The target is an SMI1/KNR4 family protein from Comamonadaceae.

Target sequence: MHALVELVARWRNEGLDLAEPVSAAQVQAVFSKLGATATPDVLAMYAAIGGMHEMDRELWCLWPLELIERENVDSSPDGVLFADYMINCWCYRLKNNGDGTSAVWVDPPDGSSSVPVARTLAEFFELYKTDATQLLDPAASQ

Starting nanobody, numbered sequentially along the chain: DVQLVESGGGLVQPGGSLRLSCAASESISNFKAMAWYRQGPGEQRELVAVIANDGGTEYADSVKGRFTISRDNAKNMVYLLMSNLRPEDTAVYYCNRYTFGPWGQGTQVTVSS

Predicted complex (target, then binder):
Amino acid sequence: MHALVELVARWRNEGLDLAEPVSAAQVQAVFSKLGATATPDVLAMYAAIGGMHEMDRELWCLWPLELIERENVDSSPDGVLFADYMINCWCYRLKNNGDGTSAVWVDPPDGSSSVPVARTLAEFFELYKTDATQLLDPAASQ
Amino acid sequence: DVQLVESGGGLVQPGGSLRLSCAASESISNFKAMAWYRQGPGEQRELVAVIANDGGTEYADSVKGRFTISRDNAKNMVYLLMSNLRPEDTAVYYCNRYTFGPWGQGTQVTVSS
């Protein structure tokens, strides 16, 4: 999660309105309500940053827990929505790999089925830092 | 605090057109993006269109080719030009600059013969 540490520092330097870090118990309580289990990497993400109350300059938003709970009330088994690009035009889901990590999938704006864009949450943040266009193009993630 | 006020709704026949307006109390040149949403009777609020600060736009598939989002920074206005309206476009329309609320009162669009 080295890329996330750098991103959080950048967001704080930009003066973004960030949510306070959240305990593992609070994260698991929300995920359990949604019928899911937060993997250790998801817990580490919310321990570093509780989410964002506004989008960053690149139009990305990591959701605080209250938004996750609200927006996943009717969620499918395809994973837990946790982030968006361009005000919900692209929405991102966490899907448990079963090995202590979560994969990241995207719901594209054309309404087609969710597709994977990162094998782990660490890869998701590395791509965001280095070439975020790969998070928008489902064919590039194949 | 920034106030966003929707207007321009009304009753129109199928195939008609309307232009919705979103007036901001502050300069919209400082906004990273602006969006229109709608909520039909008994339905959840859904995204309709987004315009980014660089002018990039995205649309829901159901309105693509019929609706156009635009912005006028000098007037502090965001518009939604709706063409070839259908009964299923009947909804209260809202503008917003965030993924979350708060939501304004919206403007009602009714498409009925």

All structures and outcomes here are computed predictions, and none has been checked in the lab.

Step 1 is Y98Q+F100S, in the binder's CDR3. Y98 only grazes target E54 and I87, while F100 rests against target L67 on a helix. The pair scores far below the starting design, which remains the parent. No reliable pose emerges. Losing the hydrophobic contact with L67 is a plausible cause, though the two mutations aren't separated here.

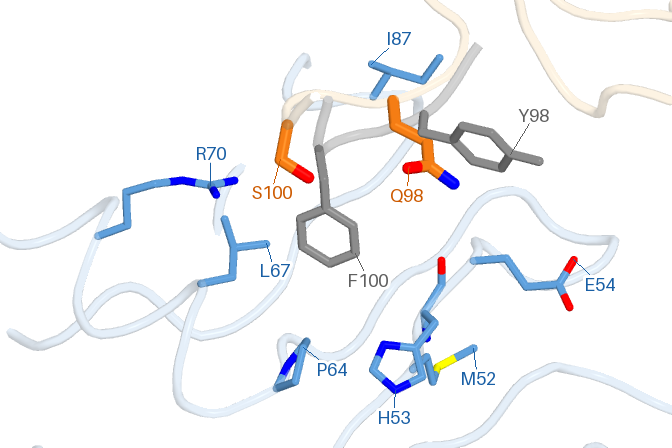
Y98Q+F100S laid onto the parent's pose, with old side chains gray, new ones orange, and target residues including E54, L67 and I87 blue. These views use one predicted model apiece and draw its polar contacts as dashes; the text goes by what most predictions agree on, which may be fewer bonds.

Step 2 tries G56D+F100L. Binder G56 in CDR2 brushes target M86, and F100 lies on target L67. This is predicted to be very harmful, and the model cannot place the binder with confidence. Leucine may be a poor substitute for the ring, or aspartate may be unwelcome beside a methionine.

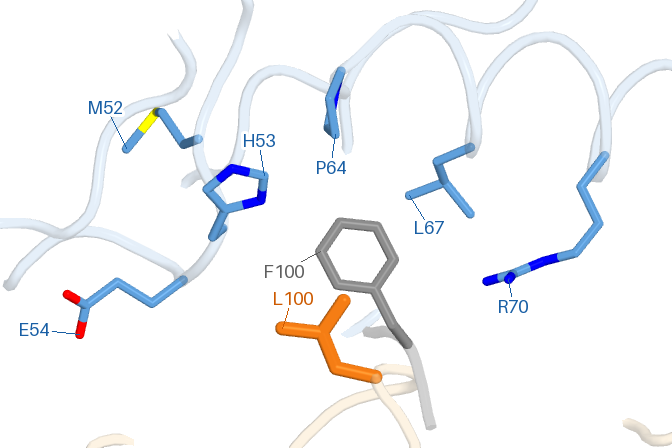
F100L on the parent's pose, near target P64, L67 and R70.

In step 3, A35M+T57K changes a CDR1 alanine lying against target I87 and a CDR2 threonine at the edge of target M86. It comes out far behind in the prediction, with no dependable complex. Methionine may simply be too large for the space next to I87.

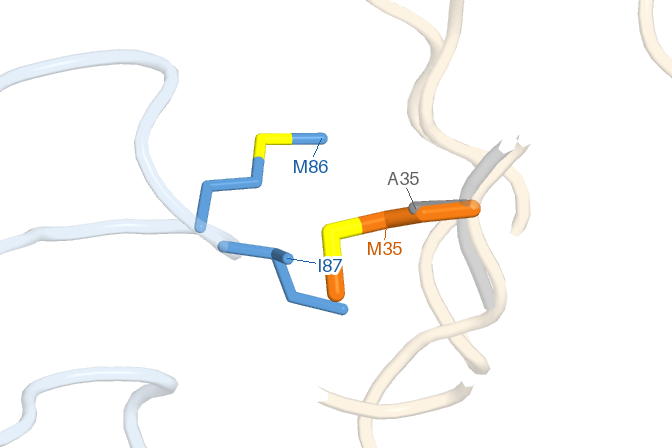
A35M on the parent's pose, beside target M86 and I87.

Step 4 is E58M+Y98M. Binder E58 in CDR2 lies across target M86, C89 and W90, and Y98 skims target E54 and I87. The variant scores far below the parent. Its placement is uncertain, so there are no contacts to explain the drop.

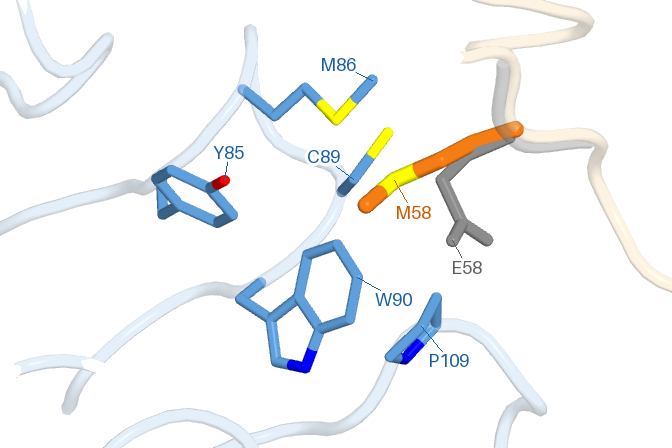
E58M on the parent's pose, with target M86, C89 and W90.

Step 5, R97Y+Y98Q, changes two CDR3 neighbours that make only light contact, R97 with target M55 and I87, and Y98 with target E54 and I87. The pair is predicted to be helpful and becomes the parent. Y97 keeps the same faint contacts and Q98 grazes only I87, which doesn't explain the gain. Since Y98Q is acceptable here, F100S looks the likelier culprit in step 1.

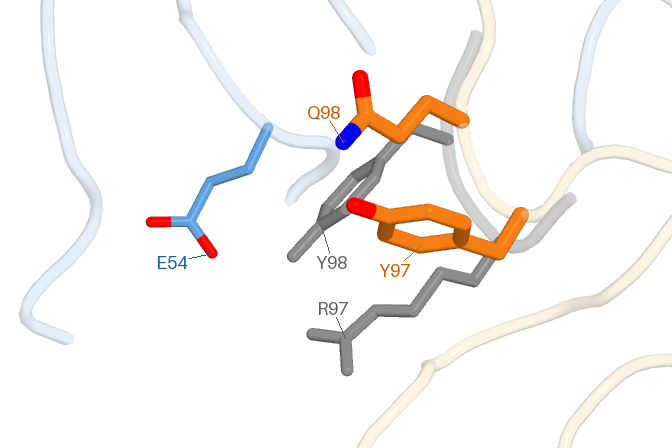
R97Y+Y98Q, shown with target E54.

Step 6 applies A52I+Q98L. Binder A52 in CDR2 just reaches target L59 and M86, and Q98 just reaches target I87. The result falls far behind the parent in the prediction and lacks a trustworthy pose. A branched isoleucine could crowd the surface, or CDR3 could miss its polar glutamine.

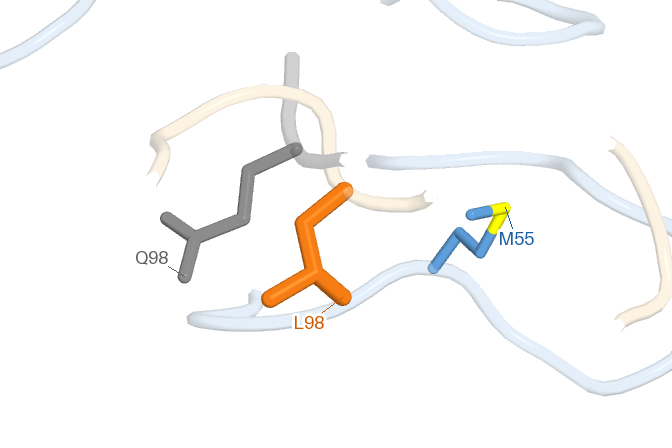
Q98L, shown with target M55.

Step 7 is N96V+T99S, both in CDR3. N96 has no consistent target contact, while T99 sits against target W63 and D84 and hydrogen-bonds to D84. This scores far above the parent and is carried forward.

S99 keeps the hydrogen bond without the packing, and V96 lightly touches target I87. Elsewhere, binder Q98 now lies against target E54 and hydrogen-bonds to the M55 backbone, binder A33 gains packing with M55, and binder F100 leaves target H53. Removing threonine's methyl group may let the loop settle better, but valine could also be reshaping it, so neither mutation gets sole credit.

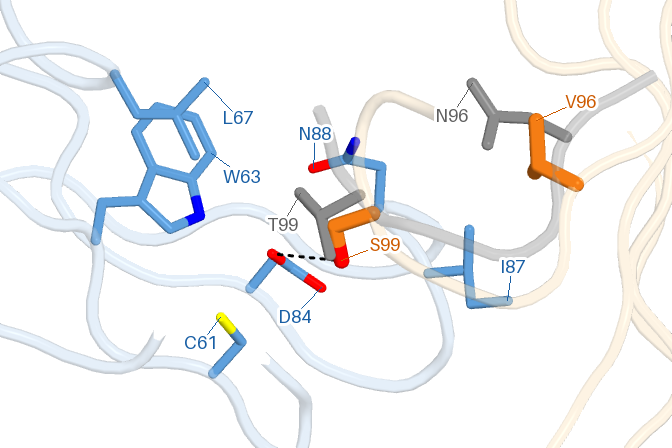
N96V+T99S among target W63, D84, I87 and N88.

Step 8 tests V96M+Q98M. V96 grazes target I87, and Q98 contacts target E54 and hydrogen-bonds to the M55 backbone. The variant scores below the parent and is dropped. M96 makes no steady contact, and M98 only brushes target H53 and I87. Methionine's side chain cannot replace the amide's hydrogen bond, which probably contributes.

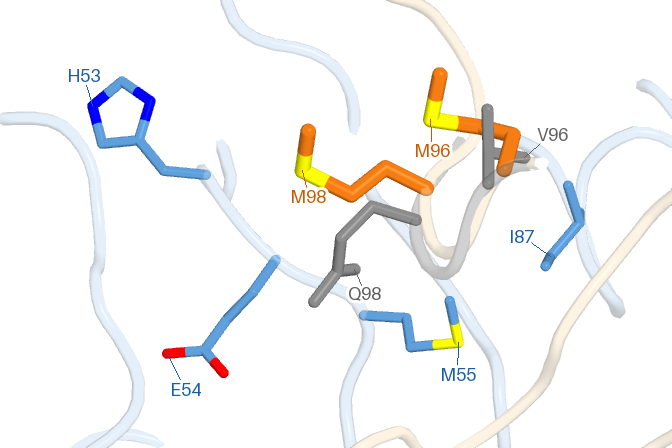
V96M+Q98M near target H53, E54, M55 and I87.

In step 9, A35E+Y97Q replaces the alanine against target I87 and the tyrosine skimming target M55 and I87. The pair is predicted to be strongly harmful, and no convincing pose is found. A charge beside hydrophobic I87 is likely costly, and as in step 3, size alone could be the problem.

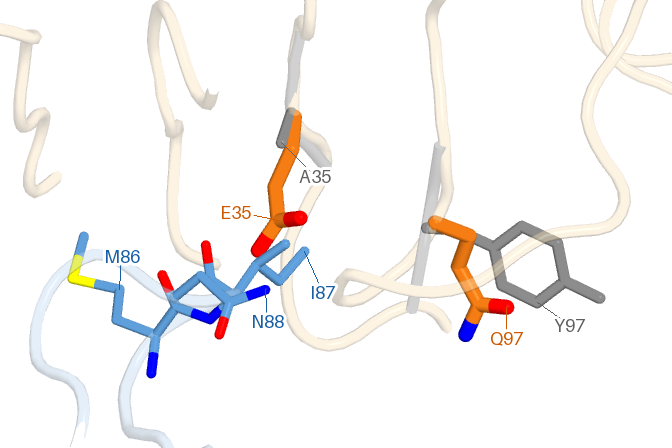
A35E+Y97Q on the parent's pose, by target M86, I87 and N88.

Step 10 is K32L+Q98Y. Binder K32 in CDR1 forms a salt bridge with target E54, hydrogen-bonds to the M55 backbone and runs along M55, D56 and R57. Binder Q98 also engages E54 and that backbone. In the prediction, this comes out far behind.

L32 lies against target M55 and L59, and Y98 against target H53 and E54, but their polar bonds are gone. Binder A33 also loses its packing with target M55, as does framework Y37 with target I87. Nonpolar contact seems a poor trade along this acidic loop.

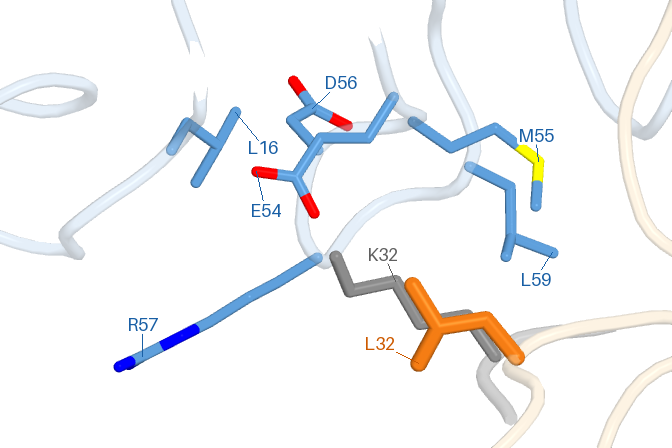
K32L beside target E54, M55, D56, R57 and L59.

Step 11, K32I+V96T, changes the lysine paired with target E54 and the valine grazing target I87. It scores far below the parent. I32 contacts target M55, R57 and L59 without the salt bridge or hydrogen bond, and T96 has no stable contact. Binder Q98 is retained this time, which strengthens the case that lysine matters, although V96T may share the blame.

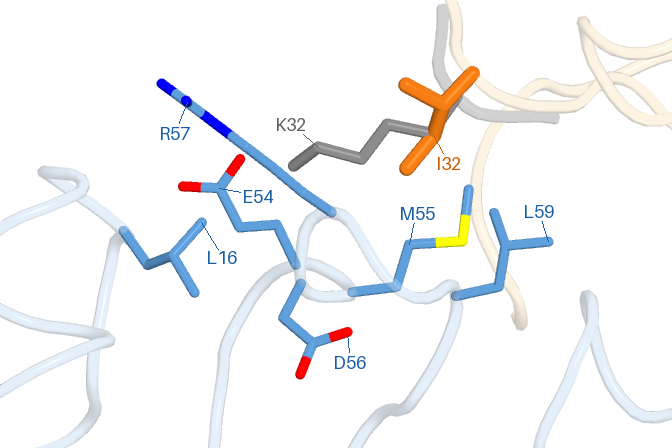
K32I beside target E54, M55, R57 and L59.

Step 12 combines A33F+F100S. Binder A33 in CDR1 sits against target M55 and I87, and in this parent F100 nestles among target W63, L67, E71 and N88. The combination is predicted to be very harmful, leaving no reliable pose. It plausibly overfills one spot while emptying another.

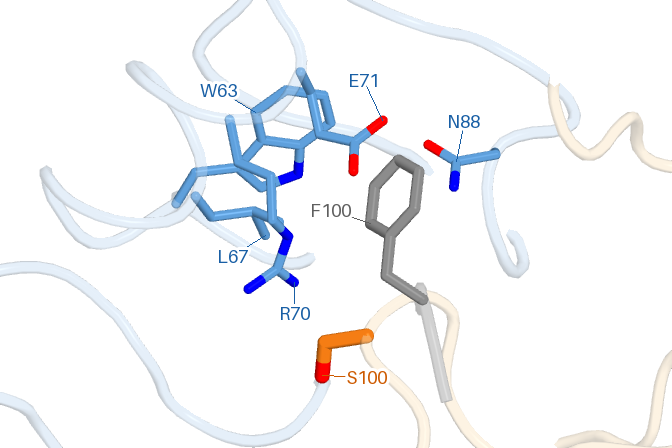
F100S on the parent's pose, with target W63, L67, E71 and N88.

Step 13 is A52P+F100I, changing the alanine that skims target L59 and M86 and the ring among target W63, L67, E71 and N88. The variant lands far behind in the prediction. P52 packs more closely with L59 and M86, but I100 keeps only L67. Binder Q98 loses its hold on target E54 and M55, and binder A33 its packing with M55, though binder Y37 gains a hydrogen bond to the target I87 backbone. Isoleucine apparently cannot cover the surface that the ring does.

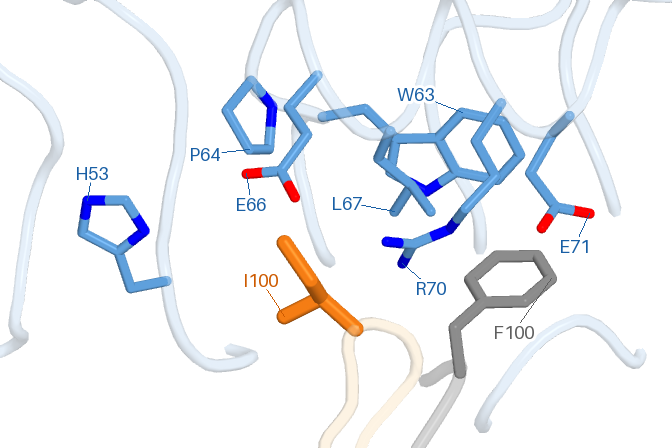
F100I near target W63, L67, R70 and E71.

Step 14 tries V50I+F100N. Binder V50 in CDR2 rests on target M86, I87 and C89, and F100 occupies the patch around target W63 and L67. This scores far below the parent.

N100 still contacts target W63, L67 and E71 and adds hydrogen bonds to R70 and N88, while I50 loses target C89. Binder A33 shifts from target M55 to L59. Binder A35 and Y37 stop packing against target I87, although Y37 bonds to its backbone. The new hydrogen bonds seem not to repay the disturbed hydrophobic packing.

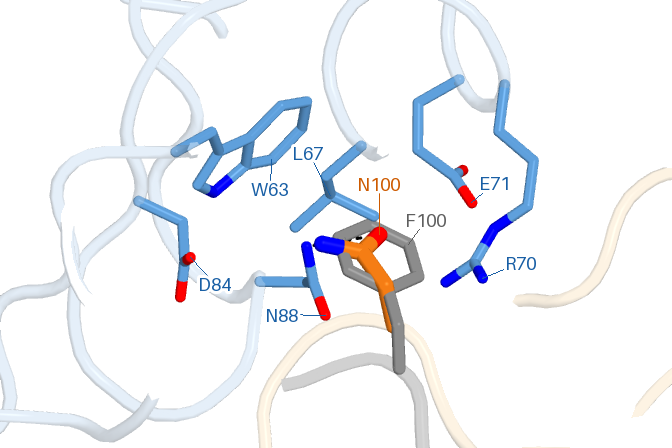
F100N among target W63, L67, R70, E71 and N88.

Step 15 is A35P+E58L. A35 touches target I87, and E58 spans target M86, C89 and W90. The pair is predicted to be highly harmful, and the pose is unresolved. Proline may distort the binder's strand, and this is another poor result with a hydrophobic residue at 58, but the effects can't be separated.

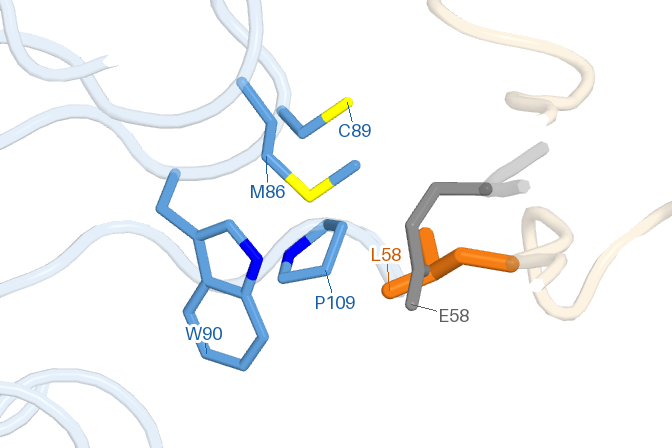
E58L on the parent's pose, with target M86, C89, W90 and P109.

The best design is the step 7 parent, carrying N96V+R97Y+Y98Q+T99S. It scores far above the start, and its interface is predicted with moderate confidence.

Final sequence: DVQLVESGGGLVQPGGSLRLSCAASESISNFKAMAWYRQGPGEQRELVAVIANDGGTEYADSVKGRFTISRDNAKNMVYLLMSNLRPEDTAVYYCVYQSFGPWGQGTQVTVSS

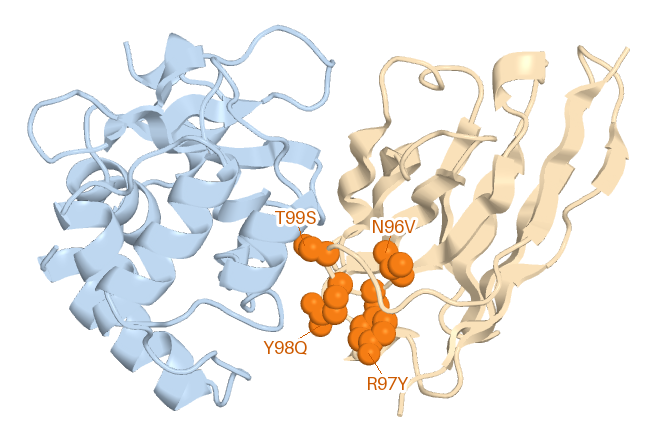
The final complex, with the target pale blue, the binder pale orange and the mutated side chains as orange spheres.

Every step changes two residues, so preferences at single positions are inferences. The predictions favor a binder that fits closely around target M86 through W90, using small A33 and A35, compact V50, E58, and framework Y37 and L47. Y37 also hydrogen-bonds to target N88, and framework D61 contacts target D110.

At target E54 and the M55 backbone, they favor polar partners, namely binder K32 and Q98. They also favor a small hydroxyl side chain at binder 99 for target D84, alongside V96 and Y97, and phenylalanine at 100 for the patch around target W63 and L67. They disfavor hydrophobic replacements at binder 32, 58 and 98, larger residues at 33, 35, 50 and 52, and giving up the ring at 100, even in exchange for extra hydrogen bonds.